The site on this SpoIIAA-like protein from Hyphomicrobiales posed a mixed chemical problem. Its largely helical surface presented two tryptophans and several aliphatic side chains among a lysine and glutamates, so a binder had to cover nonpolar patches without stranding charges away from water.

Target sequence: MLAIEKQEEDRVFVHLCGPLNADLMQAGLEDLIEAAEDLTNGTMLYVIDDFEWPTAGALAVELKMMPDLLRLLGKFRKCAVLCDAGWIRKVAEIEGMLIPGLEIKSFVSKDREAAENWLTRA

Starting nanobody: QVQLQESGGGLVQAGGSLRLSCAASGSVTSLMAMGWYRQAPGKQRELVAVIVEDVIDYADSVKGRFTISRDNAKNTVYLQMDSLRPEDTAVYYCNAIDPLFFALQYWGQGTQVTVSS

Modelled complex:
């Protein structure tokens, strides 16, 4: 499952749970692009539950859509990643060091309120 | 491109030990998440251990028995497997993930580990 919800105050909520096939990846990424279409300084709350590797088809969809996804990153100033897997949180922190103009911070899933508070700071 | 080559699999008696090695070549960096997955017959592939910089994570079923380590100078990741049980029998796969592009993931061919009772 890859579920996207545009929320108030230019917030986009993203929920990844379990494995994605090509159809689920395409639909979810199209929804994400649409939800962020009018943003210039948005925030993202990204919840990862039960991470499992996408299928090879899903990864191909992500790679094909990469130019659109790179433009998408420019629409956000902050991304909070909620995940209980420590290695995924470490990867997210590394991504934040590598992507200029976007702050990424990771949290354990129970710390959702802290993540939301961090996203509201200027 | 990154190529991964596993070695060290084999047949071992319950209670024994094996050390798996995964040599990475090509455009490998120390920022990649590297790890071990396993797949027993009729089961889904499951995470065994992963290391990225100073962070290590293990499946609950192997904690205290398995140790992952990484030698950045040799671009090699190891899995020391102690107190082996028959339920550890599986094909073990090495994996590496580019931290900037999750779509860029690399897998080894797998090495068979068989634990006899």
């Amino acid at each position: 499952m890859l579920a996207i919800e545009k929320q108030e105050e230019d917030r986009v909520f993203v929920h990844l749970c379990g494995p994605l096939n090509a159809d689920l990846m395409q639909a979810g990424l199209e929804d994400l692009i649409e939800a962020a279409e009018d943003l210039t300084n948005g925030t993202m709350l990204y919840v990862i539950d039960d991470f499992e590797w996408p299928t090879a088809g899903a990864l191909a969809v992500e790679l094909k859509m990469m130019p659109d996804l790179l433009r998408l990153l420019g629409k956000f100033r902050k991304c909070a990643v909620l995940c209980d897997a420590g290695w995924i949180r470490k990867v997210a922190e590394i991504e934040g060091m590598l992507i200029p103009g976007l702050e990424i911070k990771s949290f354990v899933s129970k710390d959702r309120e802290a993540a939301e508070n961090w996203l509201t700071r200027a | 491109q990154v190529q991964l080559q596993e070695s060290g699999g084999g047949l071992v008696q319950a209670g024994g030990s094996l050390r798996l090695s995964c040599a990475a070549s090509g455009s490998v960096t120390s920022l990649m998440a590297m790890g071990w997955y396993r797949q027993a017959p009729g089961k889904q592939r499951e995470l065994v251990a992963v290391i990225v910089e100073d962070v290590i994570d293990y499946a609950d079923s192997v904690k205290g028995r398995f140790t992952i380590s990484r030698d950045n100078a040799k671009n090699t990741v190891y899995l020391q497997m102690d107190s082996l049980r028959p339920e550890d029998t599986a094909v073990y796969y090495c994996n590496a993930i580019d931290p900037l592009f999750f779509a860029l993931q690399y897998w080894g061919q797998g090495t068979q580990v068989t634990v006899s009772s």

All structures and outcomes here came from computation, not experiment. Numbering is sequential along each chain, not by an antibody scheme.

At the start, the nanobody's CDR2 lay against target W87 and K90, CDR1 met target W87 and I94, and CDR3 shared target W53 with the framework. Each round mutated the current lead, initially this design.

## Round 1: CDR1 and CDR3

Predicted binding affinity following L31->Y, A33->V, I97->V and L100->E turned out higher, and this variant became the current lead. Binder Y31 still met target I94, and V33 still met target W87, each offering a larger side chain. V97 lost steady contact with both target tryptophans, while E100 kept target L98 but lost I99. Fuller CDR1 packing may have helped, but no single mutation could be credited.

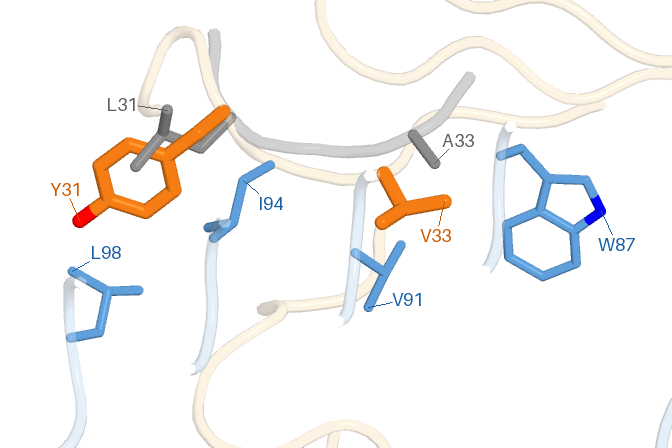
L31->Y and A33->V near target W87, V91, I94 and L98, with old side chains gray, new ones orange and target residues blue. These views use one predicted model apiece and draw its polar contacts as dashes; the discussion ignores those that don't recur across predictions.

## Round 2: Position 101

F101->V left predicted target engagement comparable to the current lead, which was kept. Binder F101 had no consistent partner in the lead, and valine only grazed target M66, suggesting that the ring contributed little.

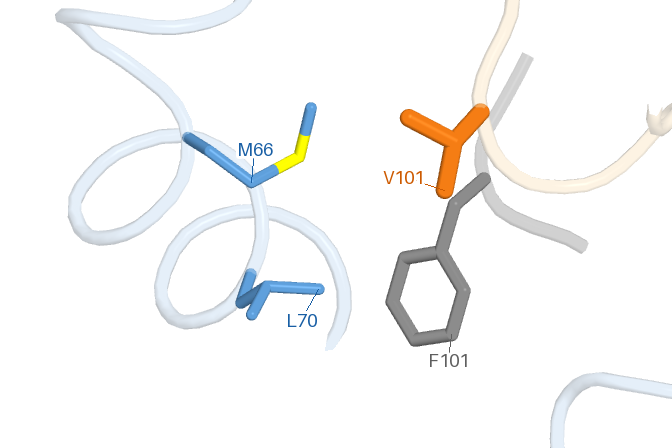
F101->V beside target M66 and L70.

## Round 3: CDR2 and position 100

The binder was changed by V50->S, D54->T, V55->I and E100->Y. What followed for predicted binding was severe impairment, and the set was dropped. In the lead, V50 and V55 touched target W87, D54 formed a salt bridge with target K90, and E100 met target L98. The variant could not be placed reliably. Losing nonpolar surface and a charge pair was a plausible cause.

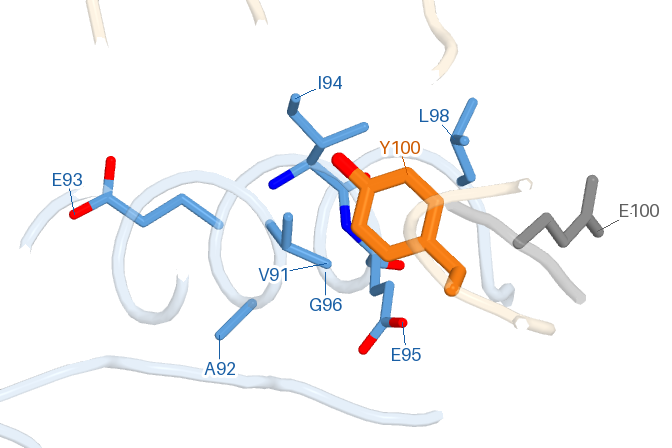
E100->Y near target I94, E95 and L98, with the variant laid onto the earlier pose.

## Round 4: Position 100

For the E100->T variant, predicted affinity stayed level, and the lead kept E100. Glutamate had rested against target L98, whereas threonine only brushed target E95 and L98. Neither the charge nor the longer reach seemed essential.

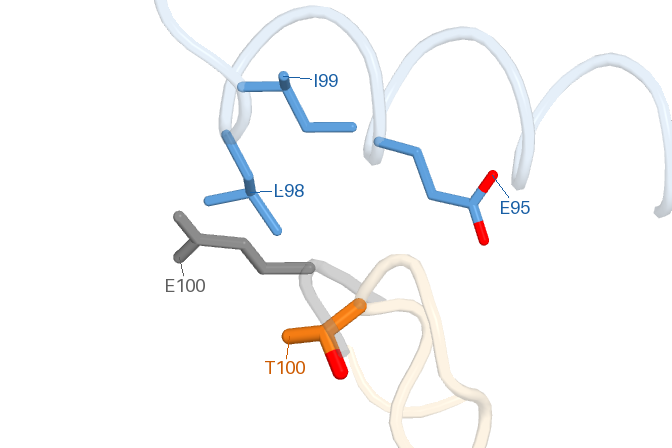
E100->T beside target E95, L98 and I99.

## Round 5: Position 103

The binder with A103->Q was predicted to be a comparable hit to the current lead and was not adopted. The pose shifted: residue 103 moved from target E62 to W53, and binder F102 picked up target M66, L70 and L73. The rearranged contacts brought no evident net benefit.

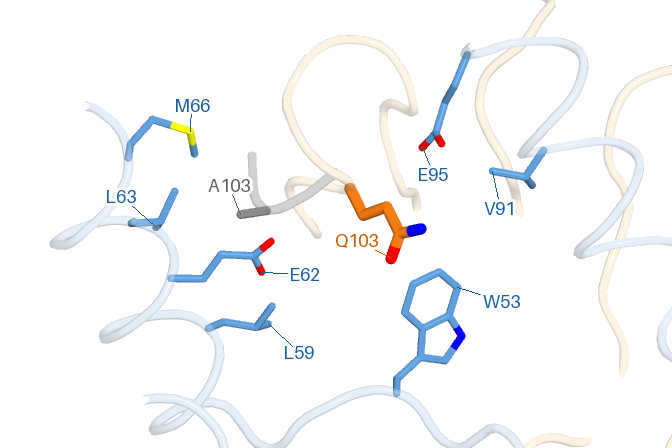
A103->Q with target residues including W53, E62 and M66.

## Round 6: Position 33

Predicted affinity following V33->Q turned out far lower, so V33 stayed. Valine had sat against target W87, and the variant had no dependable pose. An amide beside that indole probably would have given up water without finding replacement hydrogen bonds.

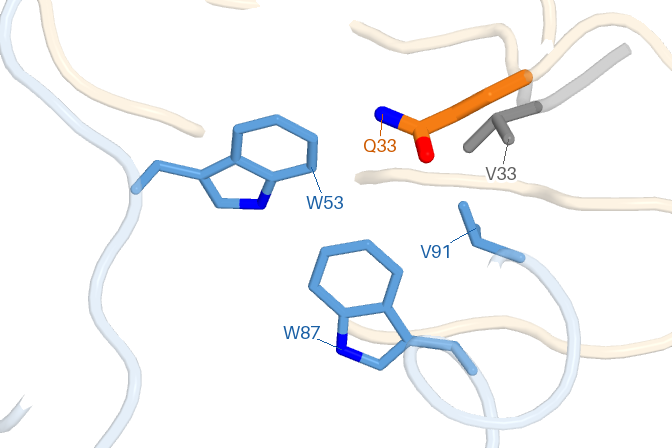
V33->Q beside target W53, W87 and V91.

## Round 7: Position 50

V50->M reduced modelled target engagement relative to the current lead and was dropped. Both side chains contacted target W87, so the contacts alone did not explain the loss. Compact, branched valine may have fitted better than long, flexible methionine.

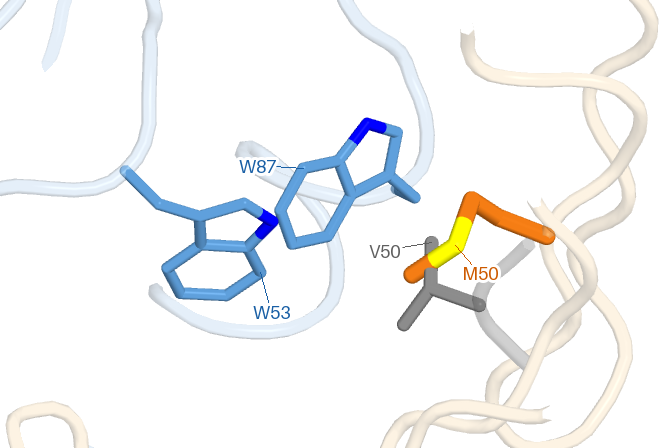
V50->M beside target W53 and W87.

## Round 8: Position 52

The binder was changed by V52->L. Predicted binding was severely impaired, and V52 was retained. Valine had nestled among target W87, K90 and V91, while the leucine variant gave no trustworthy complex. Both residues are hydrophobic, which pointed to size or branching as the problem.

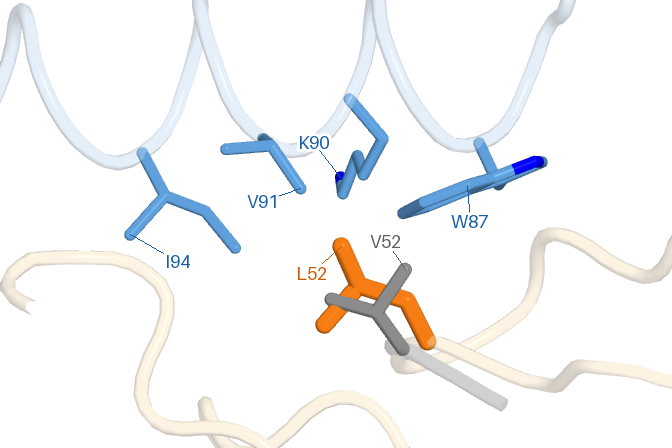
V52->L beside target W87, K90, V91 and I94.

## Round 9: CDR2 and position 105

For the variant with V50->W, V52->E, E53->M and Q105->M, predicted affinity fell steeply, and the lead stood. No reliable pose emerged. The mutations put bulk and charge where two valines had met target W87, removed binder E53's salt bridge to target K90, and altered a contact with target L59. Any of these could have contributed.

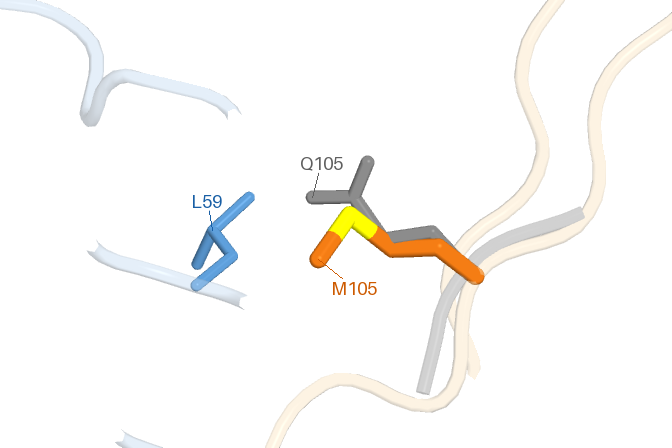
Q105->M near target L59, with the variant laid onto the earlier pose.

## Round 10: Position 57

The binder with D57->A was predicted to be a far weaker hit than the current lead and was discarded. Aspartate had lain against target W87, and without it the binder's placement became uncertain. Alanine lacks the carboxylate, suggesting that this group helped to seat CDR2.

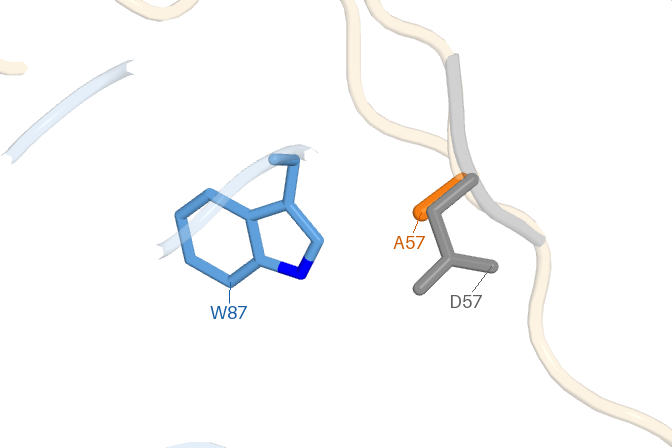
D57->A near target W87, with the variant laid onto the earlier pose.

## Round 11: CDR2 and position 103

Predicted affinity following V50->Y, V52->W, D57->E and A103->W turned out far lower, and none was kept. Binder V50, V52 and D57 had all contacted target W87, and A103 had met target E62. Every replacement was larger, so crowding was plausible, but there was no credible pose in which to locate a clash.

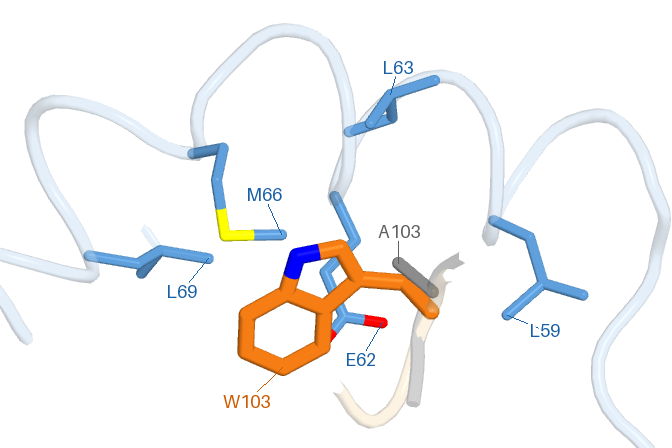
A103->W near target L59, E62, L63 and M66, with the variant laid onto the earlier pose.

## Round 12: Position 31

The effect of Y31->D on predicted target engagement was a reduction, so Y31 remained. Tyrosine had leaned on target I94, which aspartate hardly reached. A short, charged side chain was probably a poor substitute for a broad ring over this aliphatic surface.

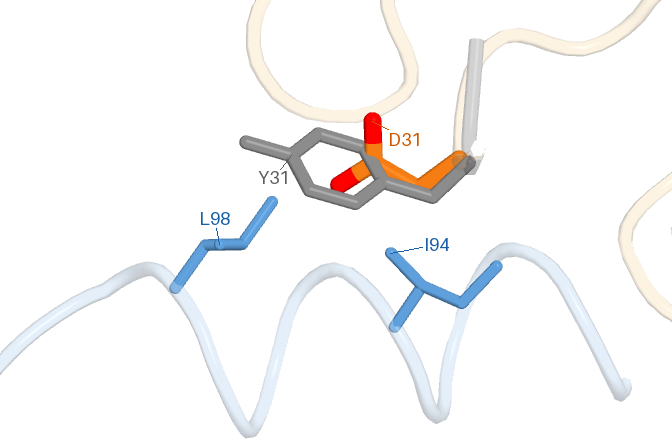
Y31->D beside target I94 and L98.

## Round 13: Position 57

The binder was changed by D57->N. What followed for predicted binding was impairment, and D57 stayed. Asparagine preserved the contact with target W87 and did less harm than alanine had. Its similar shape apparently replaced part of aspartate's role, with the rest perhaps depending on charge or hydrogen-bond acceptance.

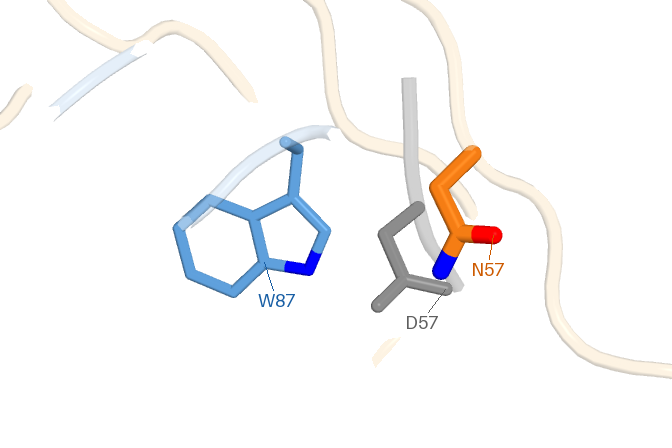
D57->N beside target W87.

## Round 14: Position 103

For the A103->R variant, predicted affinity stayed level, leaving the lead unchanged. Residue 103 traded target E62 for contact with target W53 and a salt bridge to target E95, while binder F102 gained target M66 and L70. The cost of desolvating and ordering arginine may have offset these additions.

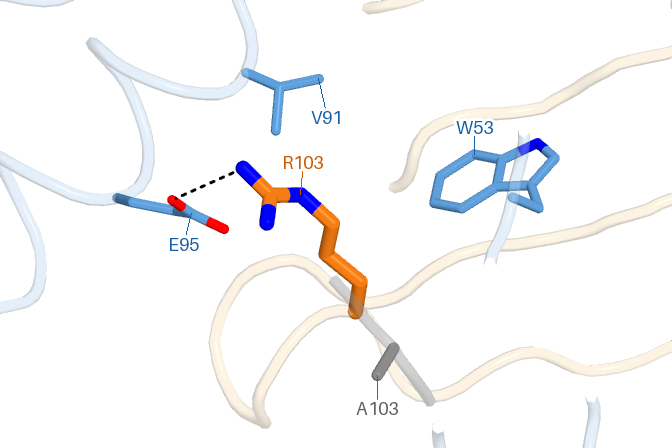
A103->R near target W53, V91 and E95, with the old binder laid onto the new pose.

## Round 15: Position 105

The binder with Q105->P was predicted to be a stronger hit and became the current lead. Glutamine had touched target L59, whereas proline met both L59 and W53 of the target. Binder L104 also gained target L63, and binder W107 regained target W53. Proline's nonpolar ring and restricted backbone may have settled the end of CDR3 onto this hydrophobic patch.

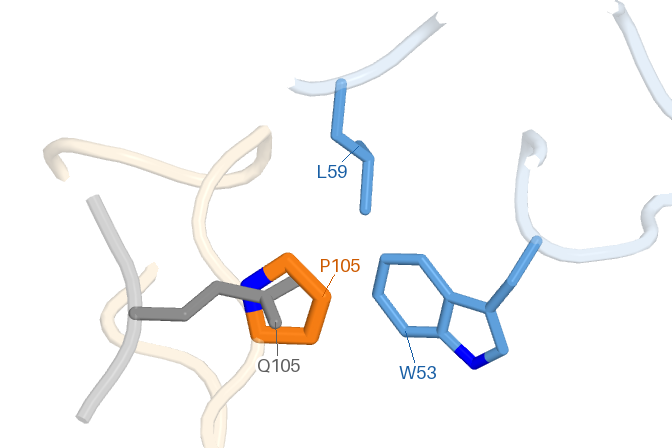
Q105->P beside target W53 and L59.

## Round 16: Position 33

Predicted affinity following V33->M turned out essentially unchanged, and V33 was kept. Methionine held target W87 and added V91, while binder P99 gained target E95 and binder F102 gained target L70. Since a long nonpolar chain was tolerated, glutamine's earlier failure probably reflected polarity more than size.

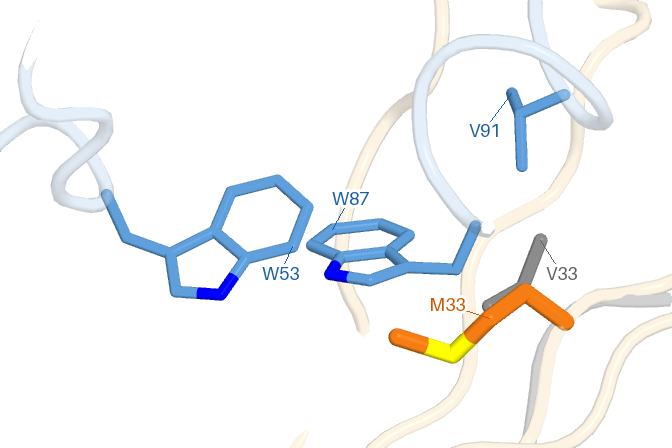
V33->M beside target W53, W87 and V91.

## Round 17: Position 57

D57->A, now made in the lead carrying P105, sharply reduced predicted target engagement and was again dropped. Removing the aspartate that touched target W87 once more left no convincing pose. The gain in CDR3 apparently could not compensate for this loss in CDR2.

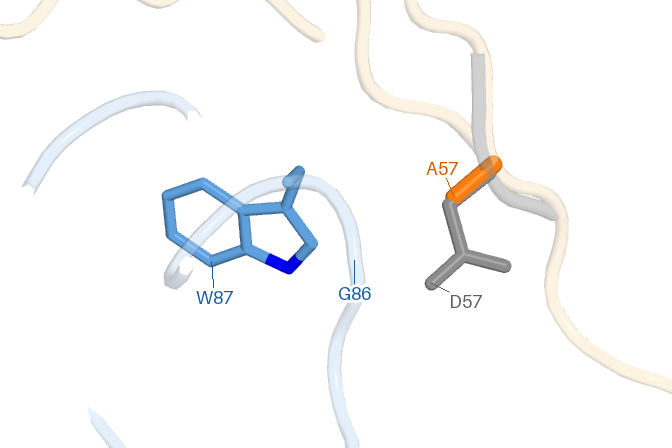
D57->A near target G86 and W87, with the variant laid onto the earlier pose.

## Round 18: Position 29

The binder was changed by T29->S. What followed for predicted binding was enhancement, making this the current lead. Neither side chain touched the target consistently, but binder V55 gained target G86 and binder A103 gained target L63. The effect was presumably indirect, as no contact at position 29 explained it.

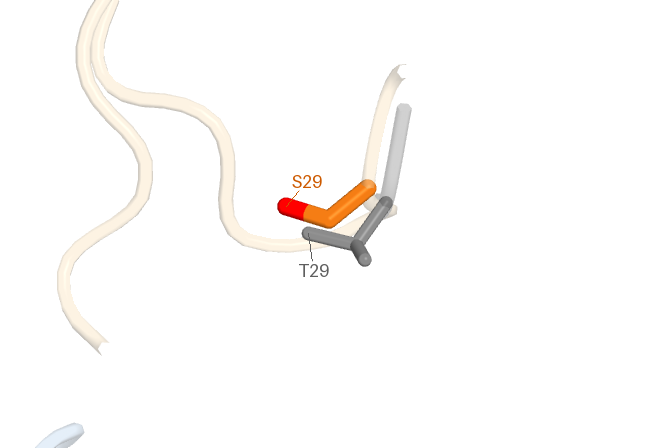
T29->S, with no target residue close enough to be drawn.

## What the predictions favored

The best design carried T29->S, L31->Y, A33->V, I97->V, L100->E and Q105->P. It had a confidently modelled interface and was predicted to bind far better than the start.

Final sequence: QVQLQESGGGLVQAGGSLRLSCAASGSVSSYMVMGWYRQAPGKQRELVAVIVEDVIDYADSVKGRFTISRDNAKNTVYLQMDSLRPEDTAVYYCNAVDPEFFALPYWGQGTQVTVSS

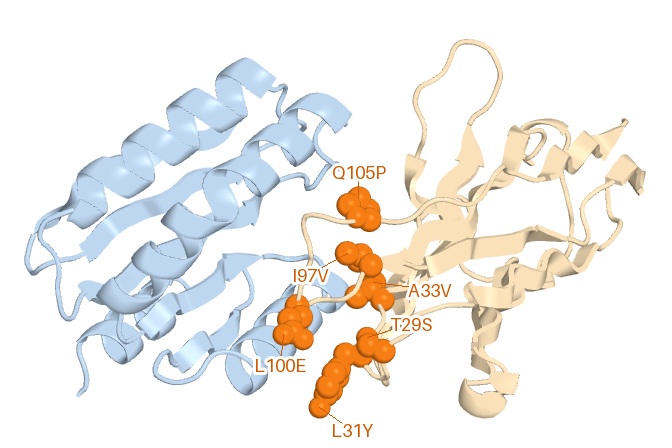
The final complex, with the target pale blue, the binder pale orange and side chains that differ from the start as orange spheres.

The predictions favored a close fit around target W87: compact valines at binder positions 50 and 52, a nonpolar residue at 33, and aspartate at 57. In the final model, D57 hydrogen-bonded to the backbone of target G86 and W87, which may explain its sensitivity. Binder E53 and D54 paired with target K90, although neither was mutated alone, and tyrosine at binder position 31 suited target I94 better than aspartate did.

Around target W53, L59 and L63, the models favored mostly nonpolar cover, with proline at binder position 105 alongside Y37, F102, L104 and W107. Binder positions 100, 101 and 103 tolerated the single mutations tried, without benefit. The changes to avoid, on these predictions, were larger side chains at 50 or 52, a polar amide at 33, a short acid at 31, and loss of the carboxylate at 57.